The target is the HTH-type transcriptional repressor AseR, from bacteria.

Target sequence: MNRAERDKYETRTKVLKALAHPARLKLVDVLAEHEEVCVCDLTETIGMDMSTVSRHLTQLKNAGIVESDKRGQMVFYRLRVKCLKSLFGCIESVVKCNVDKQLNVLS

Starting sequence of the 90-residue minibinder: PDSSLVRRLREAFDAFFRALDESYKDDGEGSPEYLRAKARLDALFREAGVPPSVYFLFVIAIDLPNADVADFADDFTEDQLAMMRAIRAL

Predicted starting complex, target first:
């Protein structure tokens, strides 16, 4: 793999790594259902303290998945990329396929 | 700014971030490592005079690689802003 090709896959990997956490997947789902959400409301929905939620959101922002807007002591987040729901749908299809294979073995 | 407090805060942020980055492999946010790291960070915030209502803003200001500390000028004292700059320089 040449350097340009490696750089392309490394860039893709950074985005995928930012999504590879249960809390960050849940945050994306919540943001997909609302235009924008403040950290305080995300904290309530996720059940984590604001510093912890803020770290997770920063990981998503650094990967370009979300953007933020600070309004005084409130910080609002929104998805930059609407098509992530389609990606999650593909992931769920893989999960279903694995379950169906287990059922076939049992039958 | 107090160089000892700055160094201790930098170390506490690194421990907190590391515990969260590894959380899903072990026990998640309830792990002993996470709980110790969070408690230490919160204790250092109190030592620095930071009220609990803005701890998360301090975390954002340290965690964002391209953050401009001046964007937080209305939320923190000048001594606290100088401390943020010093922590980010480490």
């Amino acid at each position: 793999m040449n350097r340009a090709e490696r750089d392309k896959y490394e860039t893709r990997t950074k985005v995928l790594k930012a999504l590879a956490h249960p809390a960050r997947l849940k945050l994306v789902d919540v943001l997909a259902e609302h235009e924008e959400v403040c950290v305080c409301d995300l904290t309530e929905t996720i059940g984590m303290d604001m510093s912890t939620v803020s770290r997770h959101l920063t990981q998503l922002k650094n990967a370009g998945i979300v953007e933020s807007d600070k309004r005084g002591q409130m910080v609002f987040y929104r998805l930059r990329v609407k098509c992530l729901k389609s990606l999650f749908g593909c992931i769920e299809s893989v999960v279903k396929c694995n379950v169906d294979k287990q059922l076939n073995v049992l039958s | 700014p107090d160089s000892s407090l700055v160094r201790r805060l930098r170390e506490a942020f690194d421990a907190f971030f590391r515990a969260l980055d590894e959380s899903y492999k072990d026990d998640g946010e309830g792990s002993p490592e996470y709980l110790r790291a969070k408690a230490r960070l919160d204790a250092l915030f109190r030592e620095a005079g930071v009220p609990p209502s803005v701890y998360f803003l301090f975390v954002i200001a340290i965690d964002l690689p391209n953050a401009d500390v001046a964007d937080f000028a209305d939320d923190f004292t000048e001594d606290q802003l100088a401390m943020m700059r010093a922590i980010r320089a480490l």

All structures here are modeled, and the effects on binding are estimates drawn from them that no experiment has tested.

Step 1 evaluates Leu20Trp, in the binder's first helix, which is predicted to hurt binding severely. Leu20 rests against target Thr52 and Arg55, whereas the tryptophan variant cannot be placed reliably on the target. The likely reason is that the bulky indole ring does not fit against this target helix. The starting design remains the parent sequence.

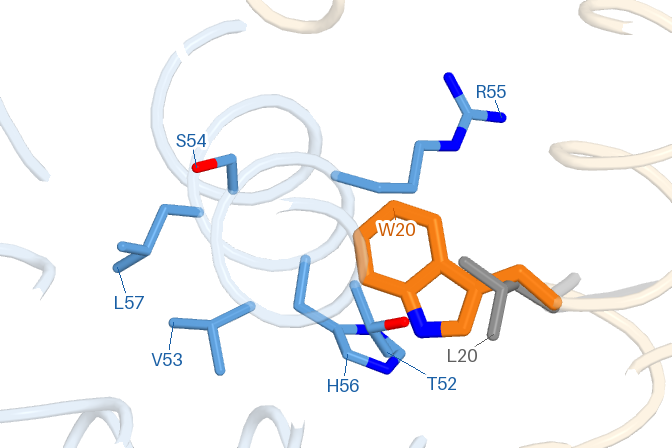
Leu20Trp laid onto the parent's pose near target Thr52, Arg55 and His56, with the old side chain gray, the new one orange and target residues blue. Dashes in these pictures mark polar contacts in a single prediction; the description keeps to bonds found in a majority of the models.

With Phe56His introduced into the binder's third helix in step 2, predicted affinity for the target rises. Phe56 lies against target Val39 and Met50. Histidine gives up Val39, keeps Met50 and adds a hydrogen bond to the backbone of target Gln73. The site appears to suit a ring that can both cover the methionine and offer a polar nitrogen to the nearby loop. This variant becomes the parent sequence.

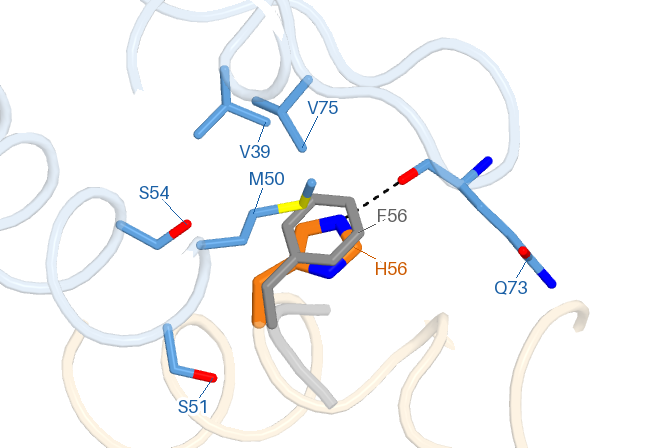
Phe56His with target Val39, Met50 and Gln73 among the surrounding residues.

The entry for step 3, Leu20His with Asp75Tyr, lists the predicted effect on binding as strongly unfavorable. In the parent, binder Leu20 contacts target Thr52 and Arg55 and hydrogen-bonds through its backbone to target His21. Binder Asp75, in the fourth helix, forms a salt bridge with target Lys70. The variant yields no trustworthy complex. A polar ring at position 20, the lost charge at 75, or both could be responsible, and neither change is kept.

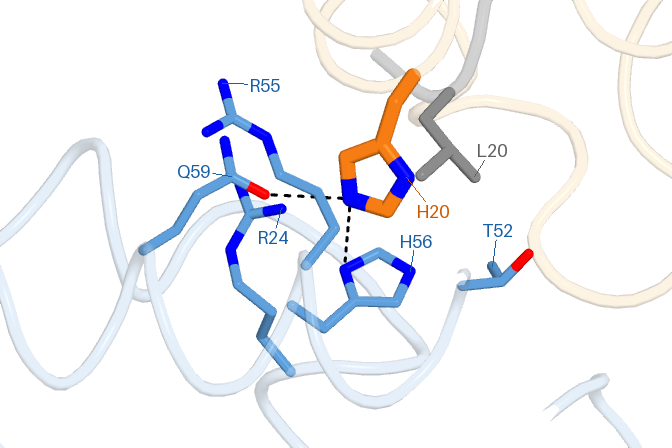
Leu20His beside target Thr52, Arg55 and His56.

Step 4 tests Val54Ser, in the loop before the binder's third helix, which hurts modeled binding. Valine makes a packing contact with target Gln73, and serine replaces it with a hydrogen bond to the same residue. A hydroxyl bonds readily with water too, so the new interaction may not repay the loss of nonpolar surface. Val54 stays.

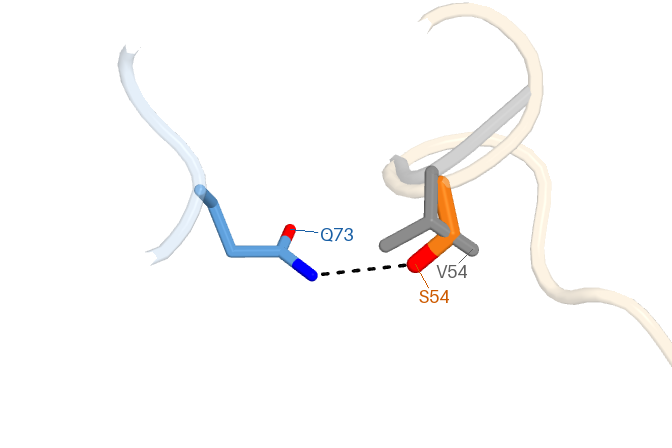
Val54Ser next to target Gln73.

With Asp21Leu and Asp75Leu introduced in step 5, computed affinity falls sharply. In the parent, Asp21 of the binder's first helix only grazes target His21, Arg55 and Gln59, while binder Asp75 pairs with target Lys70. With both leucines present, no dependable binding arrangement emerges. Removing two negative charges opposite a basic, polar surface plausibly explains this, although their separate costs are unknown. Both aspartates are retained.

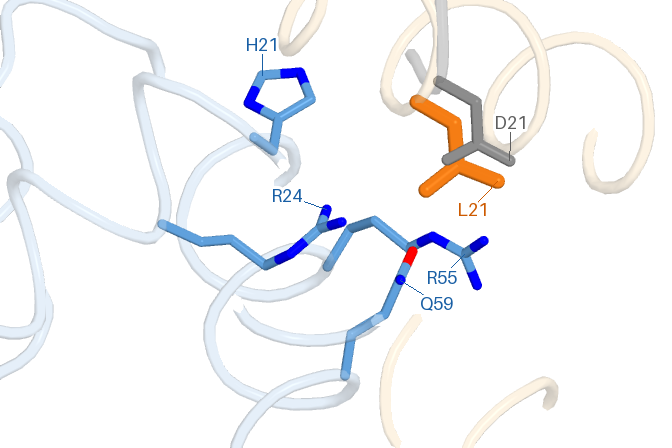
Asp21Leu laid onto the parent's pose near target His21, Arg24, Arg55 and Gln59.

For step 6, Lys38Gln in the binder's second helix, the expected effect on binding is unfavorable. Lysine lies along target Asp49 and forms a salt bridge with it, whereas glutamine makes only a hydrogen bond. The shorter, neutral side chain gives up both packing and charge pairing, and either loss could matter. The parent sequence is unchanged.

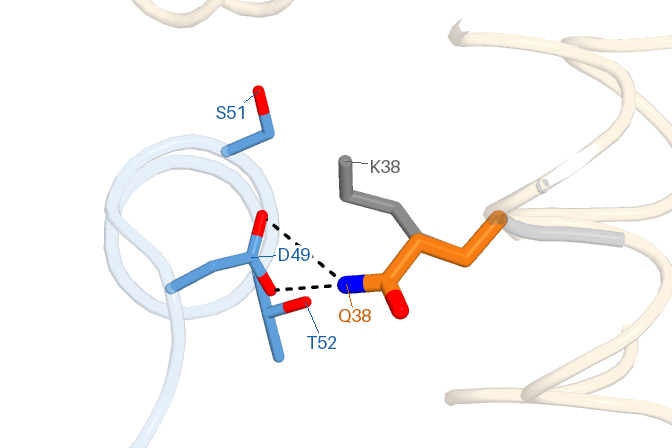
Lys38Gln with target Asp49, Ser51 and Thr52.

Step 7 evaluates Val59Ile, in the binder's third helix, which is predicted to weaken binding. Valine touches target Ser51. Isoleucine keeps that contact and reaches target Arg55, while binder Leu20 gains a contact with target His56. These added contacts do not explain the decline, though the extra carbon may crowd a closely fitted spot. The change is dropped.

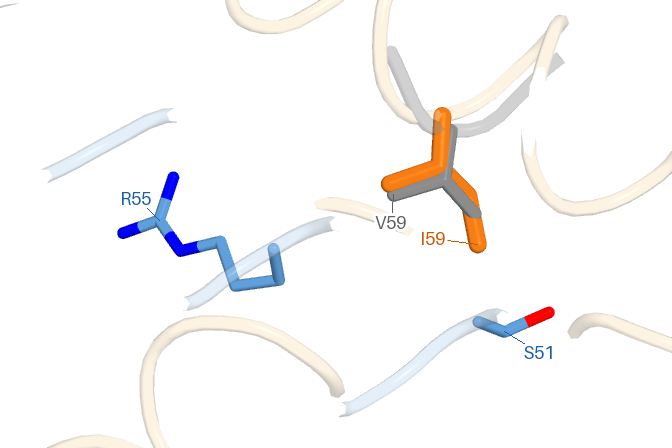
Val59Ile beside target Ser51 and Arg55.

With Val54Asn and Asp71Ile introduced in step 8, predicted affinity falls. Asparagine trades valine's packing against target Gln73 for a hydrogen bond, and binder Ser53 gains a hydrogen bond to that glutamine too. Position 71, in the binder's fourth helix, only brushes target Lys70 before and after. The resemblance to Val54Ser suggests that position 54 prefers nonpolar contact, but removing an acid near the lysine may also contribute. Neither change carries forward.

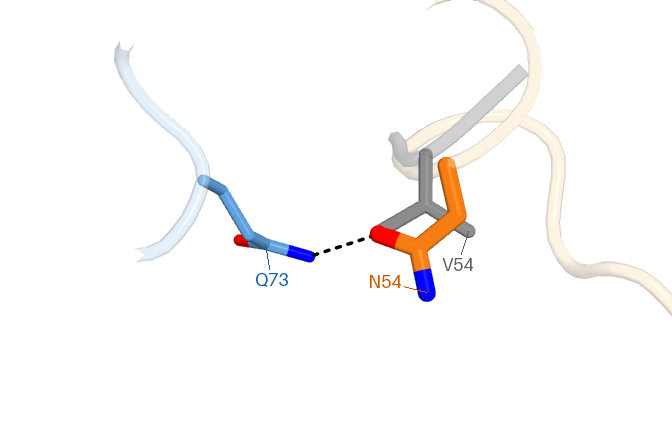
Val54Asn next to target Gln73.

The entry for step 9, Leu20Val, lists the predicted effect on binding as strongly favorable. Valine preserves leucine's contacts with target Thr52 and Arg55 and adds target His56, although the backbone hydrogen bond to target His21 is absent from this model. A compact, branched side chain probably lets the two helices fit together better, which would also agree with the poor results for variants carrying tryptophan or histidine here. Val20 joins His56 in the parent sequence.

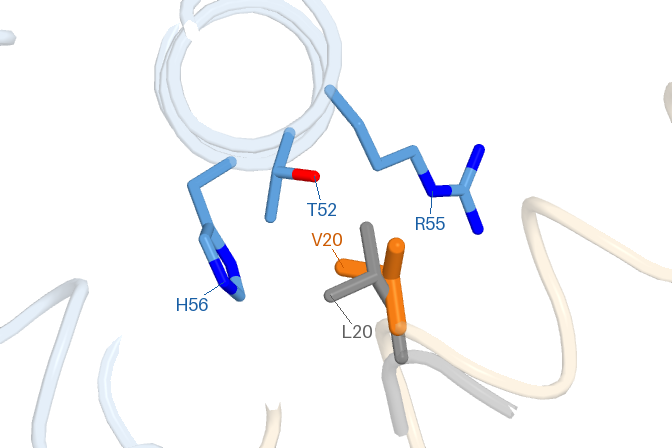
Leu20Val with target Thr52, Arg55 and His56.

Step 10 tests Ser53Asp, which neither helps nor hurts modeled binding. This binder loop position makes only glancing contact with target Gln73 as either serine or aspartate, so the added charge seems to find no useful partner. The parent sequence keeps Ser53.

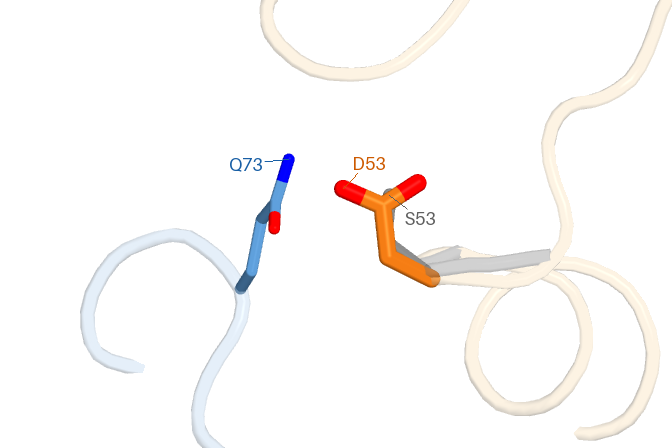
Ser53Asp near target Gln73.

With Val59Asn introduced in step 11, expected affinity drops steeply. In the current parent, binder Val59 is only lightly in touch with target Ser51, and asparagine forms a hydrogen bond to it. That bond may not cover the cost of taking an amide out of water, and asparagine may also destabilize the helix. Together with Val59Ile, this suggests a position that needs a small nonpolar side chain. Val59 stays.

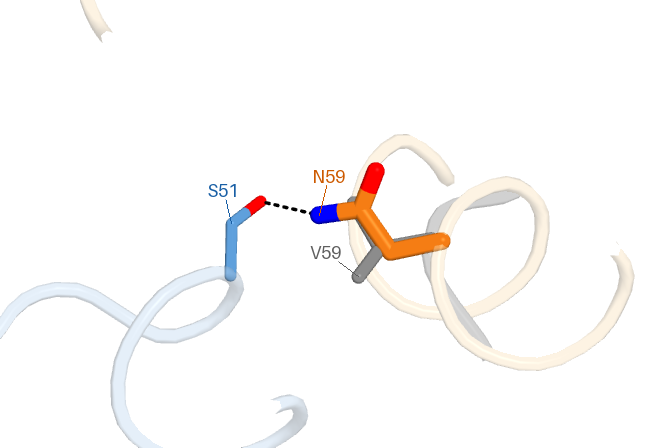
Val59Asn beside target Ser51.

For step 12, Ser3Glu with Leu64Asp, the computed effect on binding is favorable. Position 3, in the binder's first helix, has no persistent target contact in either form. Leu64, in the loop after the binder's third helix, leans on target Thr58 and Lys61. Aspartate keeps the threonine contact and forms a salt bridge with the lysine, while binder Asp71 gains a backbone hydrogen bond to target Lys70. The new charge pair is a plausible explanation, but the two changes are not tested apart. Both enter the parent sequence.

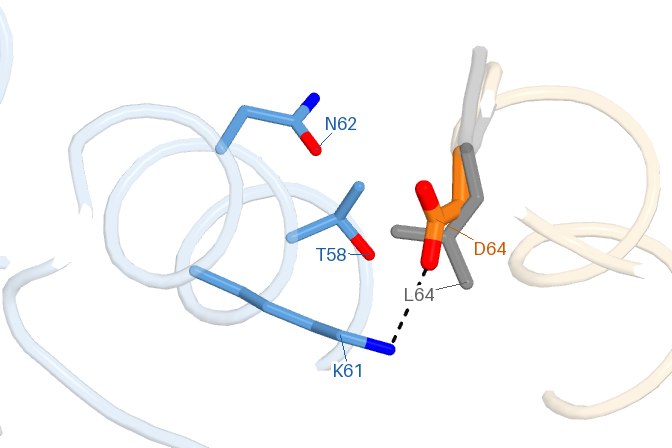
Leu64Asp with target Thr58, Lys61 and Asn62.

Step 13 evaluates Pro32Glu with Arg46Glu, which leaves predicted binding about the same. Both positions belong to the binder's second helix, and neither engages the target consistently before or after. Extra negative charge away from the interface appears to offer little, and the pair is not adopted.

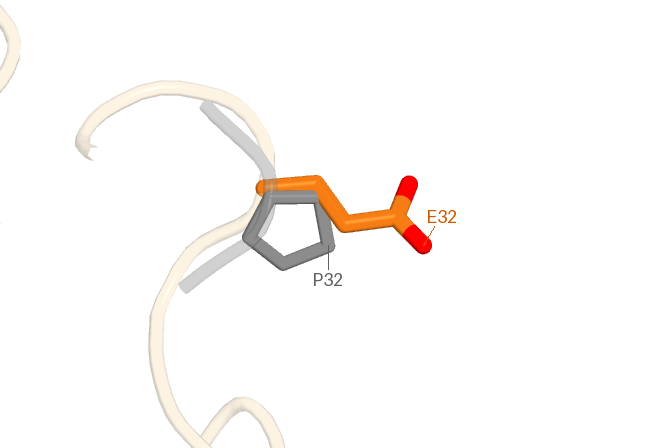
Pro32Glu, with no target residue close enough to be drawn.

With Tyr24Asp introduced into the binder's first helix in step 14, modeled affinity holds steady. The tyrosine ring covers target His21 and Pro22, while aspartate reaches only Pro22. Binder Val20 also loses the backbone hydrogen bond to target His21 that it makes in the current parent. These particular contacts therefore seem dispensable, but the parent sequence retains Tyr24.

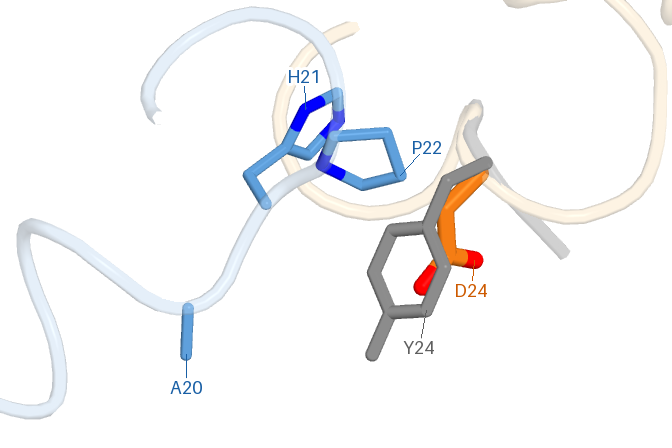
Tyr24Asp near target Ala20, His21 and Pro22.

The entry for step 15, Leu57Glu with Asp63Thr in the binder's third helix, lists the predicted effect as strongly unfavorable. Leu57 sits against target Lys70 and Gln73, whereas glutamate contacts target Val75 and forms no salt bridge with the lysine. Asp63 contacts target Arg55 and Thr58 and pairs with the arginine's charge, whereas threonine merely skims Thr58.

The effects spread to neighbors. Binder His56 loses its bond to the target Gln73 backbone and instead meets target Val39 and Ser54, and binder Tyr55 picks up target Met50. Binder Val54 loses its packing with target Gln73, and binder Val20 its backbone bond to target His21. This suggests that the helix shifts on the target, though neither change can be singled out as the cause. Both are discarded.

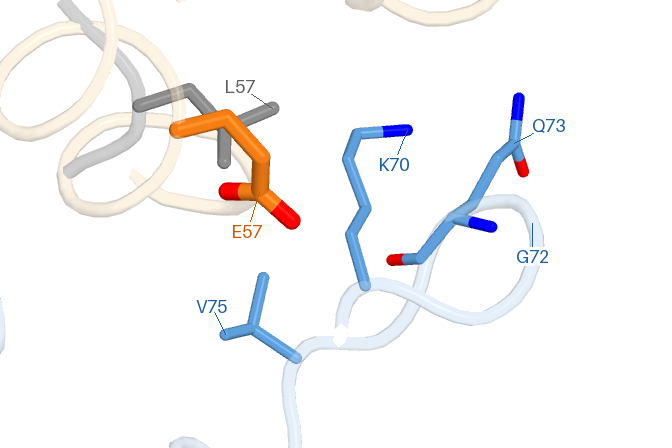
Leu57Glu with target Lys70, Gly72, Gln73 and Val75.

Step 16 tests Lys38Tyr with Pro65Ser, which neither helps nor hurts computed binding. Tyrosine replaces lysine's salt bridge to target Asp49 with a hydrogen bond but, unlike glutamine, still lies against that residue. At binder loop position 65, packing against target Asn62 gives way to a backbone hydrogen bond. Binder Asp21 exchanges a hydrogen bond to target Gln59 for a salt bridge with target Arg24, and binder Asp63 gains hydrogen bonds to target Gln59 and Asn62. The preserved packing or these new bonds may offset the lost charge pair. The parent sequence is unchanged.

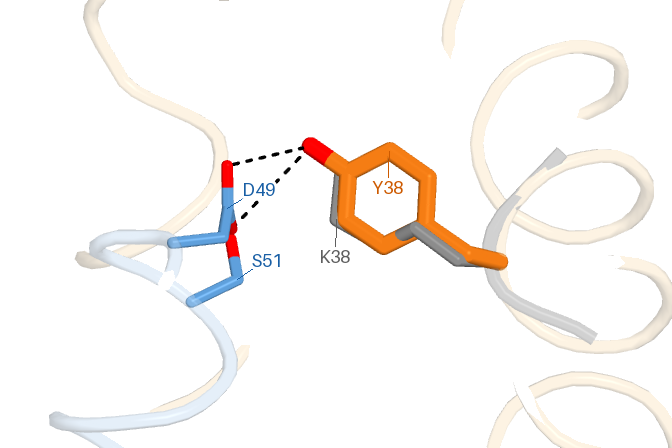
Lys38Tyr beside target Asp49 and Ser51.

With Tyr55Phe introduced into the binder's third helix in step 17, predicted affinity stays level. Either ring makes only marginal contact with target Ser51, so the tyrosine hydroxyl appears to add little at the interface. The change is not kept.

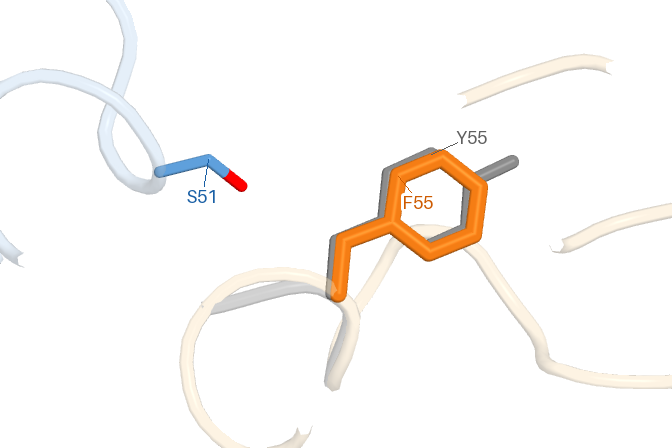
Tyr55Phe near target Ser51.

The best design overall is the parent sequence from step 12. It carries Ser3Glu, Leu20Val, Phe56His and Leu64Asp, has a confidently modeled interface, and is predicted to bind far better than the starting design.

Final sequence: PDESLVRRLREAFDAFFRAVDESYKDDGEGSPEYLRAKARLDALFREAGVPPSVYHLFVIAIDDPNADVADFADDFTEDQLAMMRAIRAL

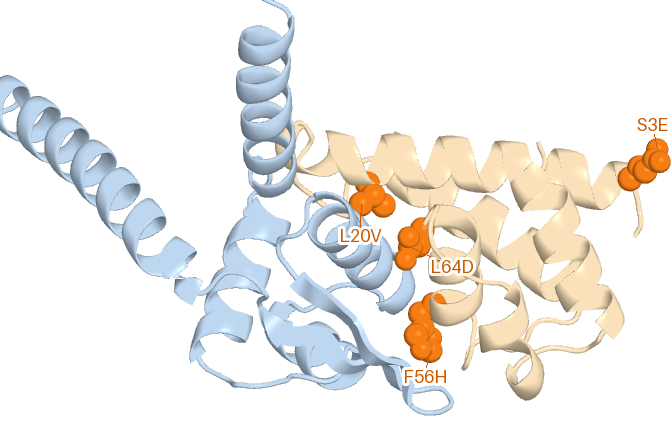
The whole final complex, with the target pale blue, the binder pale orange and the side chains that differ from the start as orange spheres.

The predictions favor a binder that fits closely against the target helix running from Met50 to Asn62. Binder Phe16, Phe17, Val20 and Ile60 supply nonpolar contact there, and compact valine is the best residue tried at both binder positions 20 and 59. Beside target Gln73, the models favor histidine at binder position 56, for its mix of packing and hydrogen bonding, and nonpolar valine at 54, with Leu57 alongside.

Around this center, the favored design matches the target's charges. Binder Asp21 and Asp63 meet target Arg55, binder Asp64 meets target Lys61, and binder Asp75 meets target Lys70, although the evidence for these acids comes from paired changes. Binder position 38 appears to need a side chain long enough to lie against target Asp49 while bonding to it. The changes tried at binder positions 24, 32, 46, 53 and 55 make little difference. The predictions argue against bulky rings at 20, larger or polar residues at 59, stripping acids from the interface, and trading the packing at 54 for a hydrogen bond.